# Designing a minibinder against a CheX-like domain

The target is the chemotaxis phosphatase CheX-like domain-containing protein of Desulfatirhabdium butyrativorans.

Target sequence: MTAGALNATLMEVASEMLESLAFMFSTPDTTDFDPPESDAFRIVTVEFDGPFSGALVLMAAEETLPELTASMLGVEETEISSEQKEDALKETLNVVCGNLLPRIAGKEAVFDIARPISMSRIELEALLQVRQPMAKVLLDLDAGSWMFWLFQRS

Starting binder sequence: PMTVAELLAAATPENLDELAEQIGETGVTEEEFFRIAKAVYEGGNPEQKASIKRLHRIVIHRYQRQ

In silico complex, binder last:
Amino acid sequence: MTAGALNATLMEVASEMLESLAFMFSTPDTTDFDPPESDAFRIVTVEFDGPFSGALVLMAAEETLPELTASMLGVEETEISSEQKEDALKETLNVVCGNLLPRIAGKEAVFDIARPISMSRIELEALLQVRQPMAKVLLDLDAGSWMFWLFQRS
Amino acid sequence: PMTVAELLAAATPENLDELAEQIGETGVTEEEFFRIAKAVYEGGNPEQKASIKRLHRIVIHRYQRQ
Repeated sequence: MTAGALNATLMEVASEMLESLAFMFSTPDTTDFDPPESDAFRIVTVEFDGPFSGALVLMAAEETLPELTASMLGVEETEISSEQKEDALKETLNVVCGNLLPRIAGKEAVFDIARPISMSRIELEALLQVRQPMAKVLLDLDAGSWMFWLFQRS
Repeated sequence: PMTVAELLAAATPENLDELAEQIGETGVTEEEFFRIAKAVYEGGNPEQKASIKRLHRIVIHRYQRQ
């Protein structure tokens, strides 16, 4: 699968999962991007192992998390803790990963997908200095941007 | 009696709880509600889109409290 096809697939899966999980609708943005230097983002990652190994990273604008979490949990935004926001973001990443990998490797491919974990900006920047992502996408949501990177282990 | 689609299309900031009650009375399933809500959302102007998002959340919240 080409780099352009991987980007398109990741974009489609991420958009579809946001719609189905949270009734959140995005505008794809195909411009190249680097991680913003702002502290107004949370970063989560999930590792996987199977026909190939790698990681999927999600950097999400903090201001998008109340809507995401309220939608996924069926609760009011005023009742949401930081831990619930993190859990909702991790679950979203897990769902995106689980739907993405079969579209890349085929429906019969078997992957072991680890539990998502938090990642710091320093860790993401270090990873980007040593690894070229297989795919990267930017989604514009009403309250801010979501960025995904797909990495393959060497 | 209004359909689920007509109830969603009628959403305003002032009537969300009333419409959510009426949607619940229809017996629509969560999956069917999502399909209808997405279709009505896609056809709405920005003000309608905002009200439909709020209505959708109230209705989904009621499914989860069941």

All structures and outcomes here are computed, and none has been tested by experiment.

## The binder's N-terminus and helices 2 and 4

The starting binder serves as the reference, and the first variant changes it by P1M/S51A. Neither P1, at the N-terminus, nor S51, in helix 4, has a lasting contact with the target. Predicted affinity is essentially unchanged, and the reference stays. M1 and A51 make no stable contact either, which probably explains why the exchange matters so little.

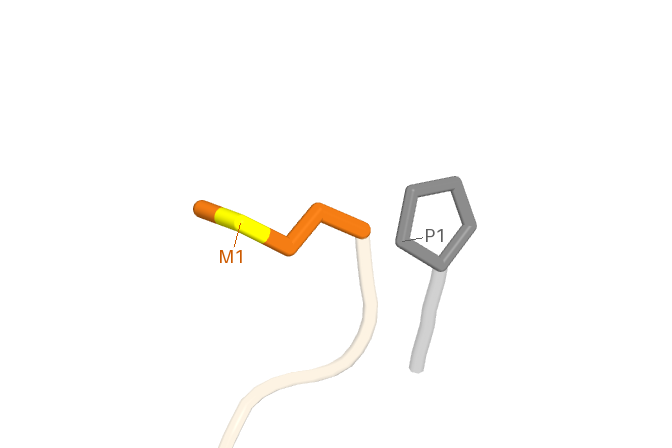
Close-up of P1M, with the old side chain in gray and the new one in orange; target residues, blue in these views, are too distant to appear here. In every panel, a dashed line is a polar contact in that particular model; the discussion ignores those that don't recur across predictions.

In T26S/I60V, each substitution shortens a binder side chain by one carbon. T26 in helix 2 has no regular partner on the target, while I60 in helix 4 only grazes target S71. The calculation rates the variant about level with the reference, which is retained. Neither new residue holds a contact, so the light touch on target S71 appears dispensable.

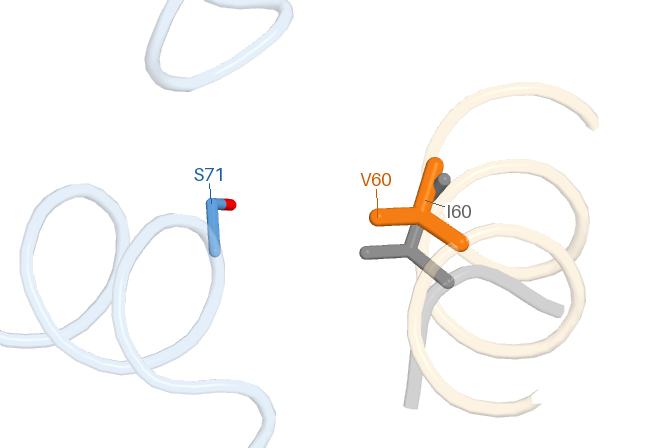
Close-up of I60V with target S71.

## Helices 3 and 4 opposite target F23 and its surroundings

H56R/H61Q replaces two histidines of helix 4. H56 rests against target F23, and H61 against target G74, both of them loop residues. Predicted affinity falls steeply. The model cannot place this variant with confidence, so there are no new contacts to interpret. Exchanging flat rings for flexible polar chains may spoil the fit, although either substitution could be responsible.

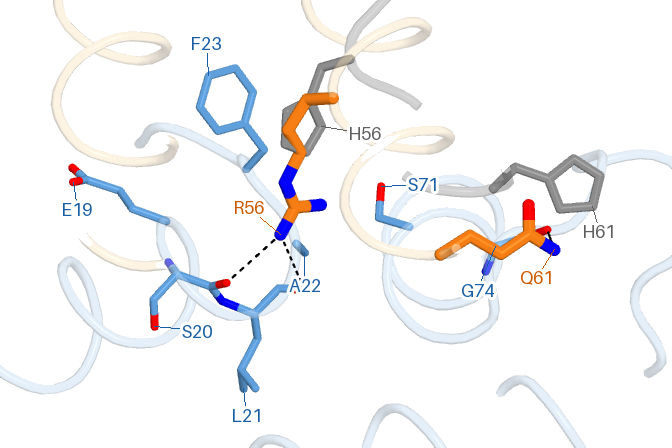
Close-up of H56R/H61Q with target E19, S20, L21, A22, F23, S71 and G74.

A37L/R57N alters both contacting helices. A37 in helix 3 touches target F23, while R57 in helix 4 lies against target A70 and forms a salt bridge with target E77. The variant is strongly disfavored by the calculation, and no reliable binding mode emerges. Leucine may crowd the phenylalanine, and the short, neutral asparagine cannot reproduce arginine's ion pair.

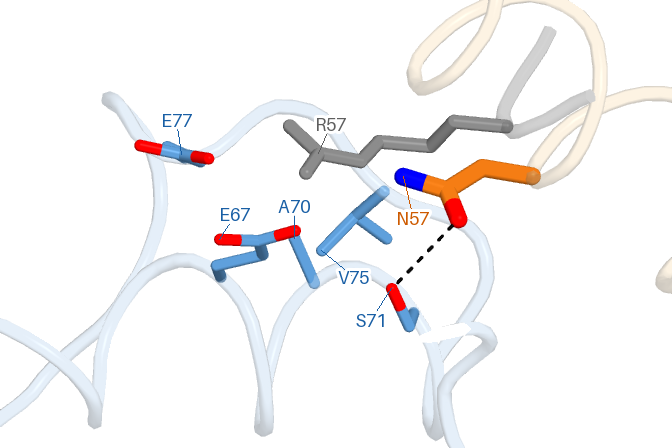
Close-up of R57N with target E67, A70, S71, V75 and E77.

Both residues replaced in A37E/H56Q contact the ring of target F23. Predicted affinity drops far below that of the reference, and the binder's position becomes uncertain. A plausible reading is that a carboxylate and a flexible amide make poorer neighbors for this nonpolar ring than a methyl group and an imidazole.

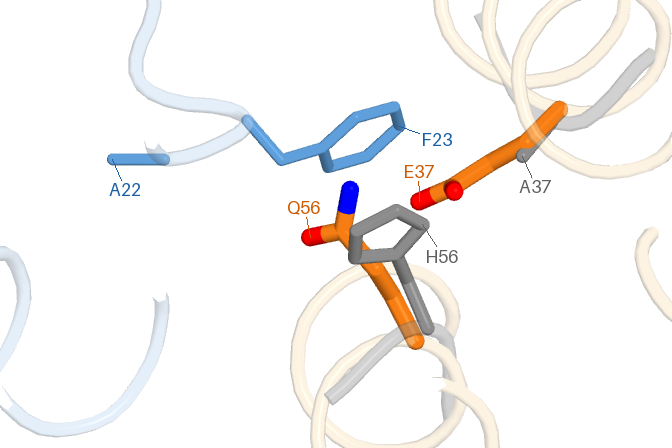
Close-up of A37E/H56Q, with the variant laid onto the reference pose, showing target A22 and F23.

K38Q/Y41F makes two modest chemical changes in helix 3. K38 pairs with target E19 and leans on target F25, while Y41 contacts both target F23 and F25. The calculation disfavors the variant by a wide margin and finds no dependable pose. Glutamine lacks the charge needed for the salt bridge, which offers one explanation. Phenylalanine keeps the ring, but the loss of the tyrosine hydroxyl may also matter.

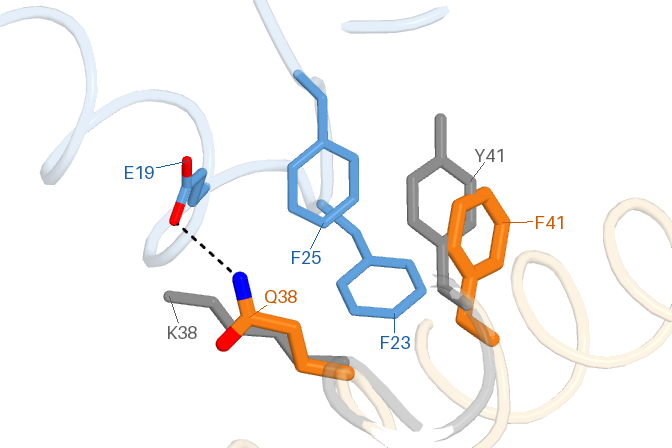
Close-up of K38Q/Y41F with target E19, F23 and F25.

Y41R/K53R introduces an arginine into each of the two helices. Y41 is the contact with the target's pair of phenylalanines, and K53 lies along target F23 while forming salt bridges with target E67 and D142. There is a large fall in predicted affinity, with no trustworthy placement. Since K53R preserves the positive charge, removal of the aromatic ring at 41 is the likelier cause, though the pair does not prove it.

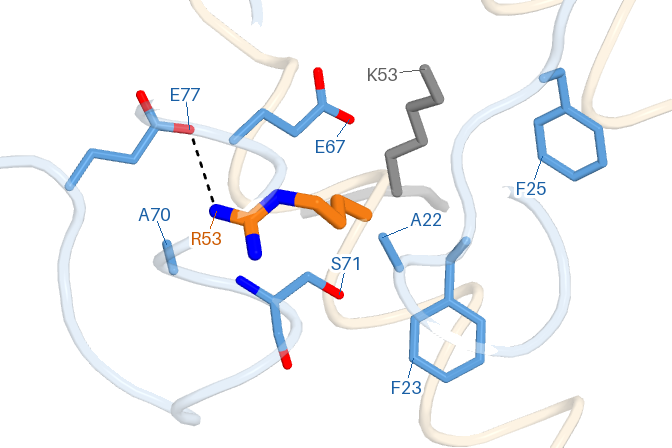
Close-up of K53R with target A22, F23, F25, E67, A70, S71 and E77.

A37G/K38D changes adjacent residues, the alanine against target F23 and the lysine that bridges to target E19. This variant is heavily disfavored by the calculation and has no well-defined pose. Glycine gives up the methyl contact and tends to weaken helices, while aspartate would bring a negative charge toward target E19. The starting binder remains the reference.

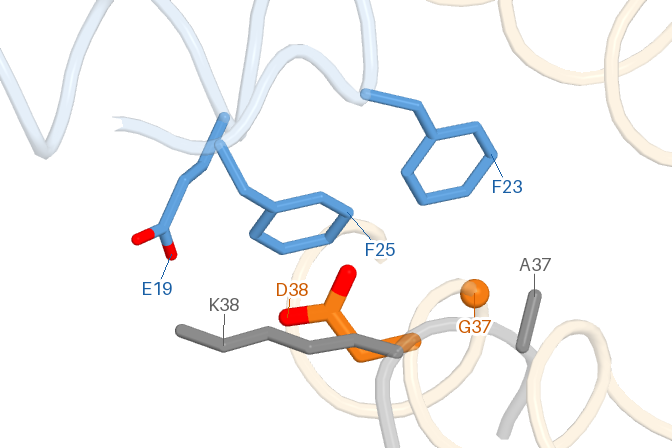
Close-up of A37G/K38D with target E19, F23 and F25.

## Helix 3 and the end of helix 4

In A39S/Q64F, the original A39 in helix 3 has no persistent target contact, and Q64 in helix 4 just brushes target M72 and G74. Predicted affinity rises sharply, and this variant becomes the reference.

Neither S39 nor F64 holds a contact with the target, and the gains appear at other binder residues. H61 now hydrogen-bonds to the backbone of target S71 and lies against target L73, while R65 hydrogen-bonds to the backbone of target S20. The substitutions may help indirectly by adjusting how the end of helix 4 sits, but the contacts do not reveal how, or which one matters.

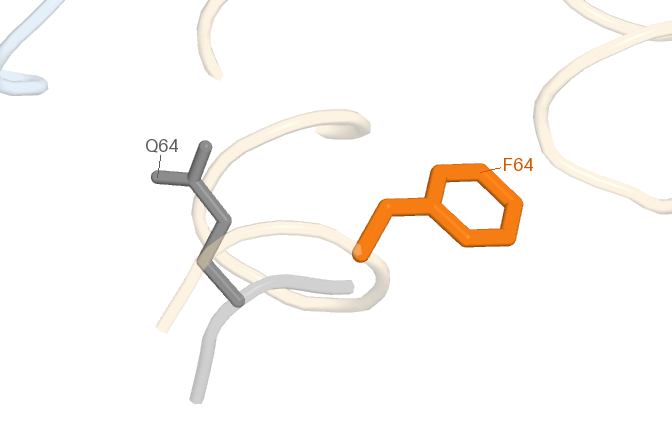
Close-up of Q64F, with the previous binder laid onto the new pose and no target residue near enough to be drawn.

A37E/K38D, built on the reference carrying S39 and F64, puts acids in place of the contact with target F23 and the salt bridge to target E19. Predicted affinity falls a long way, and the model settles on no convincing complex. Two carboxylates are probably a poor match for a patch made of aromatic rings and a glutamate.

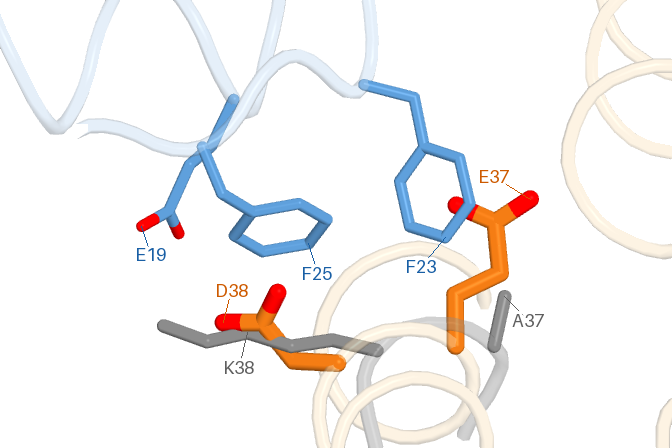
Close-up of A37E/K38D with target E19, F23 and F25.

## Contacts with target residues 19–25 and 67–74

A37V/K53Q changes two neighbors of target F23, of which K53 also pairs with target E67 in the current reference. The calculation strongly disfavors the result and leaves its pose unresolved. Branched valine is bulkier than alanine and less suited to a helix, and glutamine cannot keep the salt bridge. Either could account for the loss.

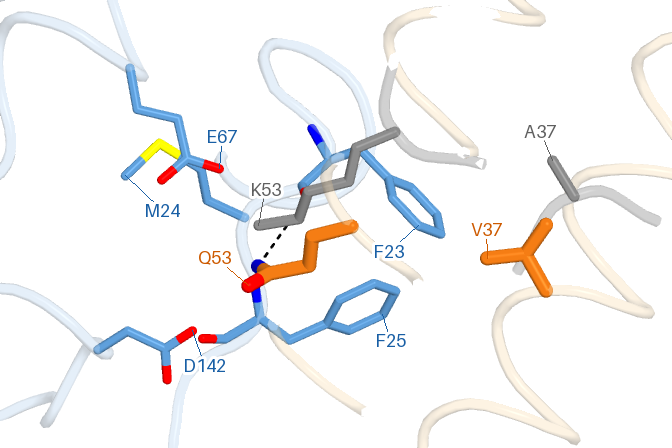
Close-up of A37V/K53Q with target F23, M24, F25, E67 and D142.

F34M/K38Y acts on helix 3, where F34 covers target E19 and F23, and K38 engages target E19 and F25. Predicted affinity is much lower, but here the new contacts can be read. M34 touches target S20 instead of the former partners, and Y38 keeps the contact with target F25 without the salt bridge. Binder R65 also loses its hydrogen bond to the backbone of target L21. Nonpolar bulk alone seems unable to replace the aromatic contact and the charge pair.

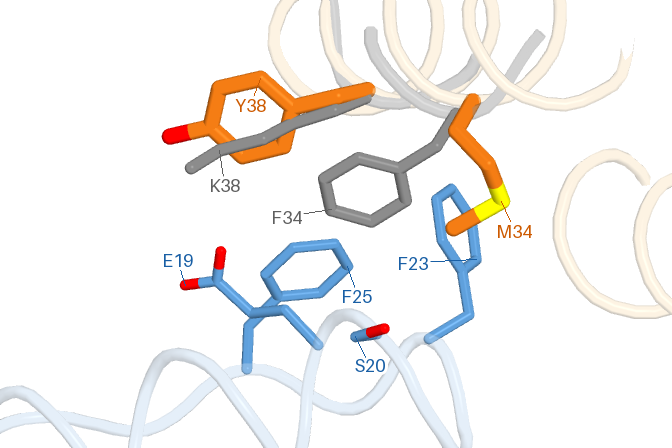
Close-up of F34M/K38Y with target E19, S20, F23 and F25.

A37P/R65K replaces the alanine facing target F23 and the arginine in the binder's C-terminal loop, which hydrogen-bonds to the backbone of target S20 and L21. The variant is greatly disfavored by the calculation, with no credible docking arrangement. Proline is likely to distort helix 3. Lysine preserves the charge but lacks the broad guanidinium group that can readily span two backbone acceptors.

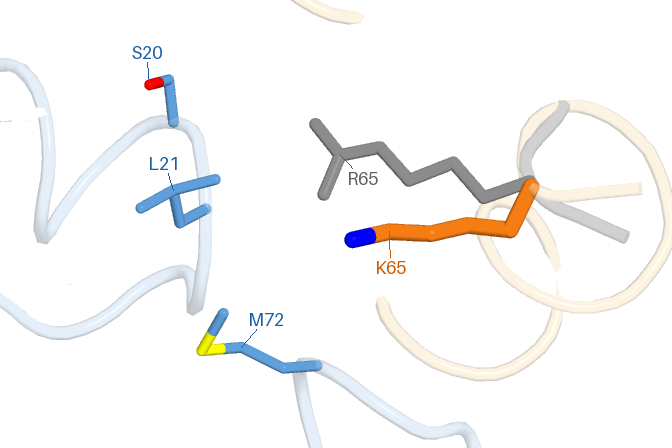
Close-up of A37P/R65K, with the variant laid onto the reference pose, showing target S20, L21 and M72.

A37L/H61F combines a larger neighbor for target F23 with a different ring at 61. In the reference, H61 hydrogen-bonds to the backbone of target S71 and G74 and nestles against target M72, L73 and G74. Predicted affinity declines steeply, and the pose is uncertain. A phenyl ring cannot make those hydrogen bonds, although crowding by L37 is an equally available explanation.

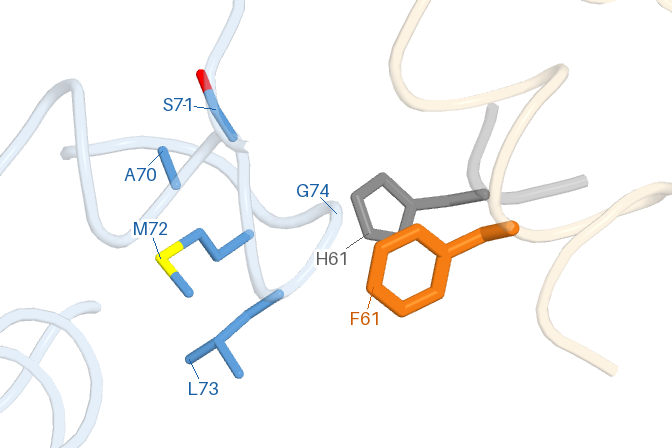
Close-up of H61F with target A70, S71, M72, L73 and G74.

K53R/H56W enlarges two helix 4 residues that touch target F23, with K53 also bridging to target E67. The variant is clearly favored by the calculation and becomes the reference.

R53 keeps both interactions and additionally packs against target E67. W56 retains target F23 and extends to target L21, A22 and S71, suggesting that the indole fills space the histidine leaves open. The broader contact makes tryptophan an attractive explanation, but neither substitution is tested alone. Arginine is evidently acceptable at 53 here, which adds to the suspicion that Y41R is the harmful half of Y41R/K53R.

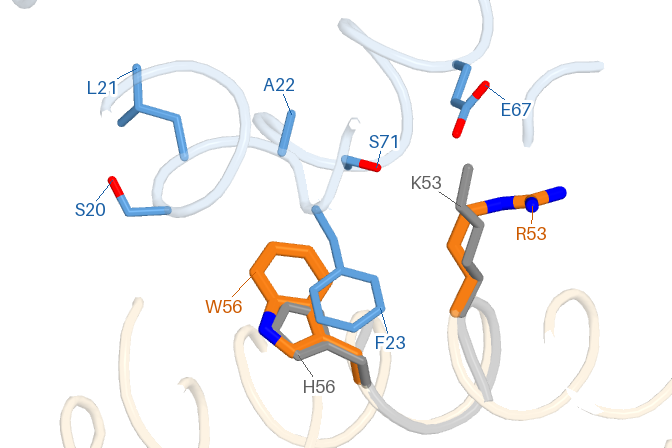
Close-up of K53R/H56W with target S20, L21, A22, F23, E67 and S71.

A37G/H61N, made on the reference that now includes R53 and W56, shrinks the contact with target F23 and the residue bonded to the backbone of target S71 and G74. Predicted affinity falls markedly, and the binder cannot be placed reliably. Asparagine can form hydrogen bonds but may lack histidine's reach and packing surface, while glycine again removes the methyl group at 37. The reference is kept.

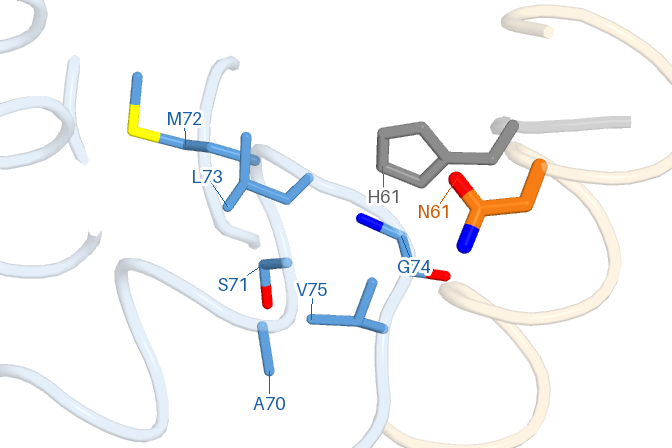
Close-up of H61N with target A70, S71, M72, L73, G74 and V75.

## The complete interface

The best design carries A39S/K53R/H56W/Q64F. Its interface is modelled with confidence, and its predicted affinity is far above that of the starting binder.

Final binder sequence: PMTVAELLAAATPENLDELAEQIGETGVTEEEFFRIAKSVYEGGNPEQKASIRRLWRIVIHRYFRQ

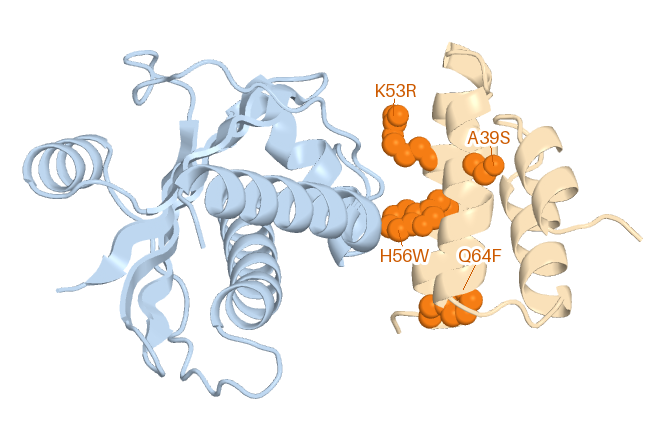
The whole final complex, with the target in pale blue, the binder in pale orange and the side chains that differ from the start as orange spheres.

The predictions favor a binder that surrounds target F23, using F34, A37 and Y41 from helix 3 and I52, R53 and W56 from helix 4. Aromatic side chains suit 34, 41 and 56, with tryptophan at 56 covering more of the target than histidine. Alanine appears to suit 37: every variant replacing it is strongly disfavored, though each also changes another contact.

Around this core, the calculation favors positive charges facing the target's glutamates, with binder K38 at target E19, R53 at E67 and R57 at E77. Binder H61 and R65 add hydrogen bonds to the target backbone, the former at S71 and G74 and the latter at S20 and L21. S39 and F64 are worth keeping together, although their predicted benefit is unexplained by direct contact.

The changes to avoid, as inferred from these paired substitutions, are acids at 37 or 38, neutral residues in place of the salt-bridging bases, loss of the rings around target F23, and replacement of H61 or R65. The conservative changes at 26, 51 and 60, like methionine at 1, leave predicted affinity about where it is.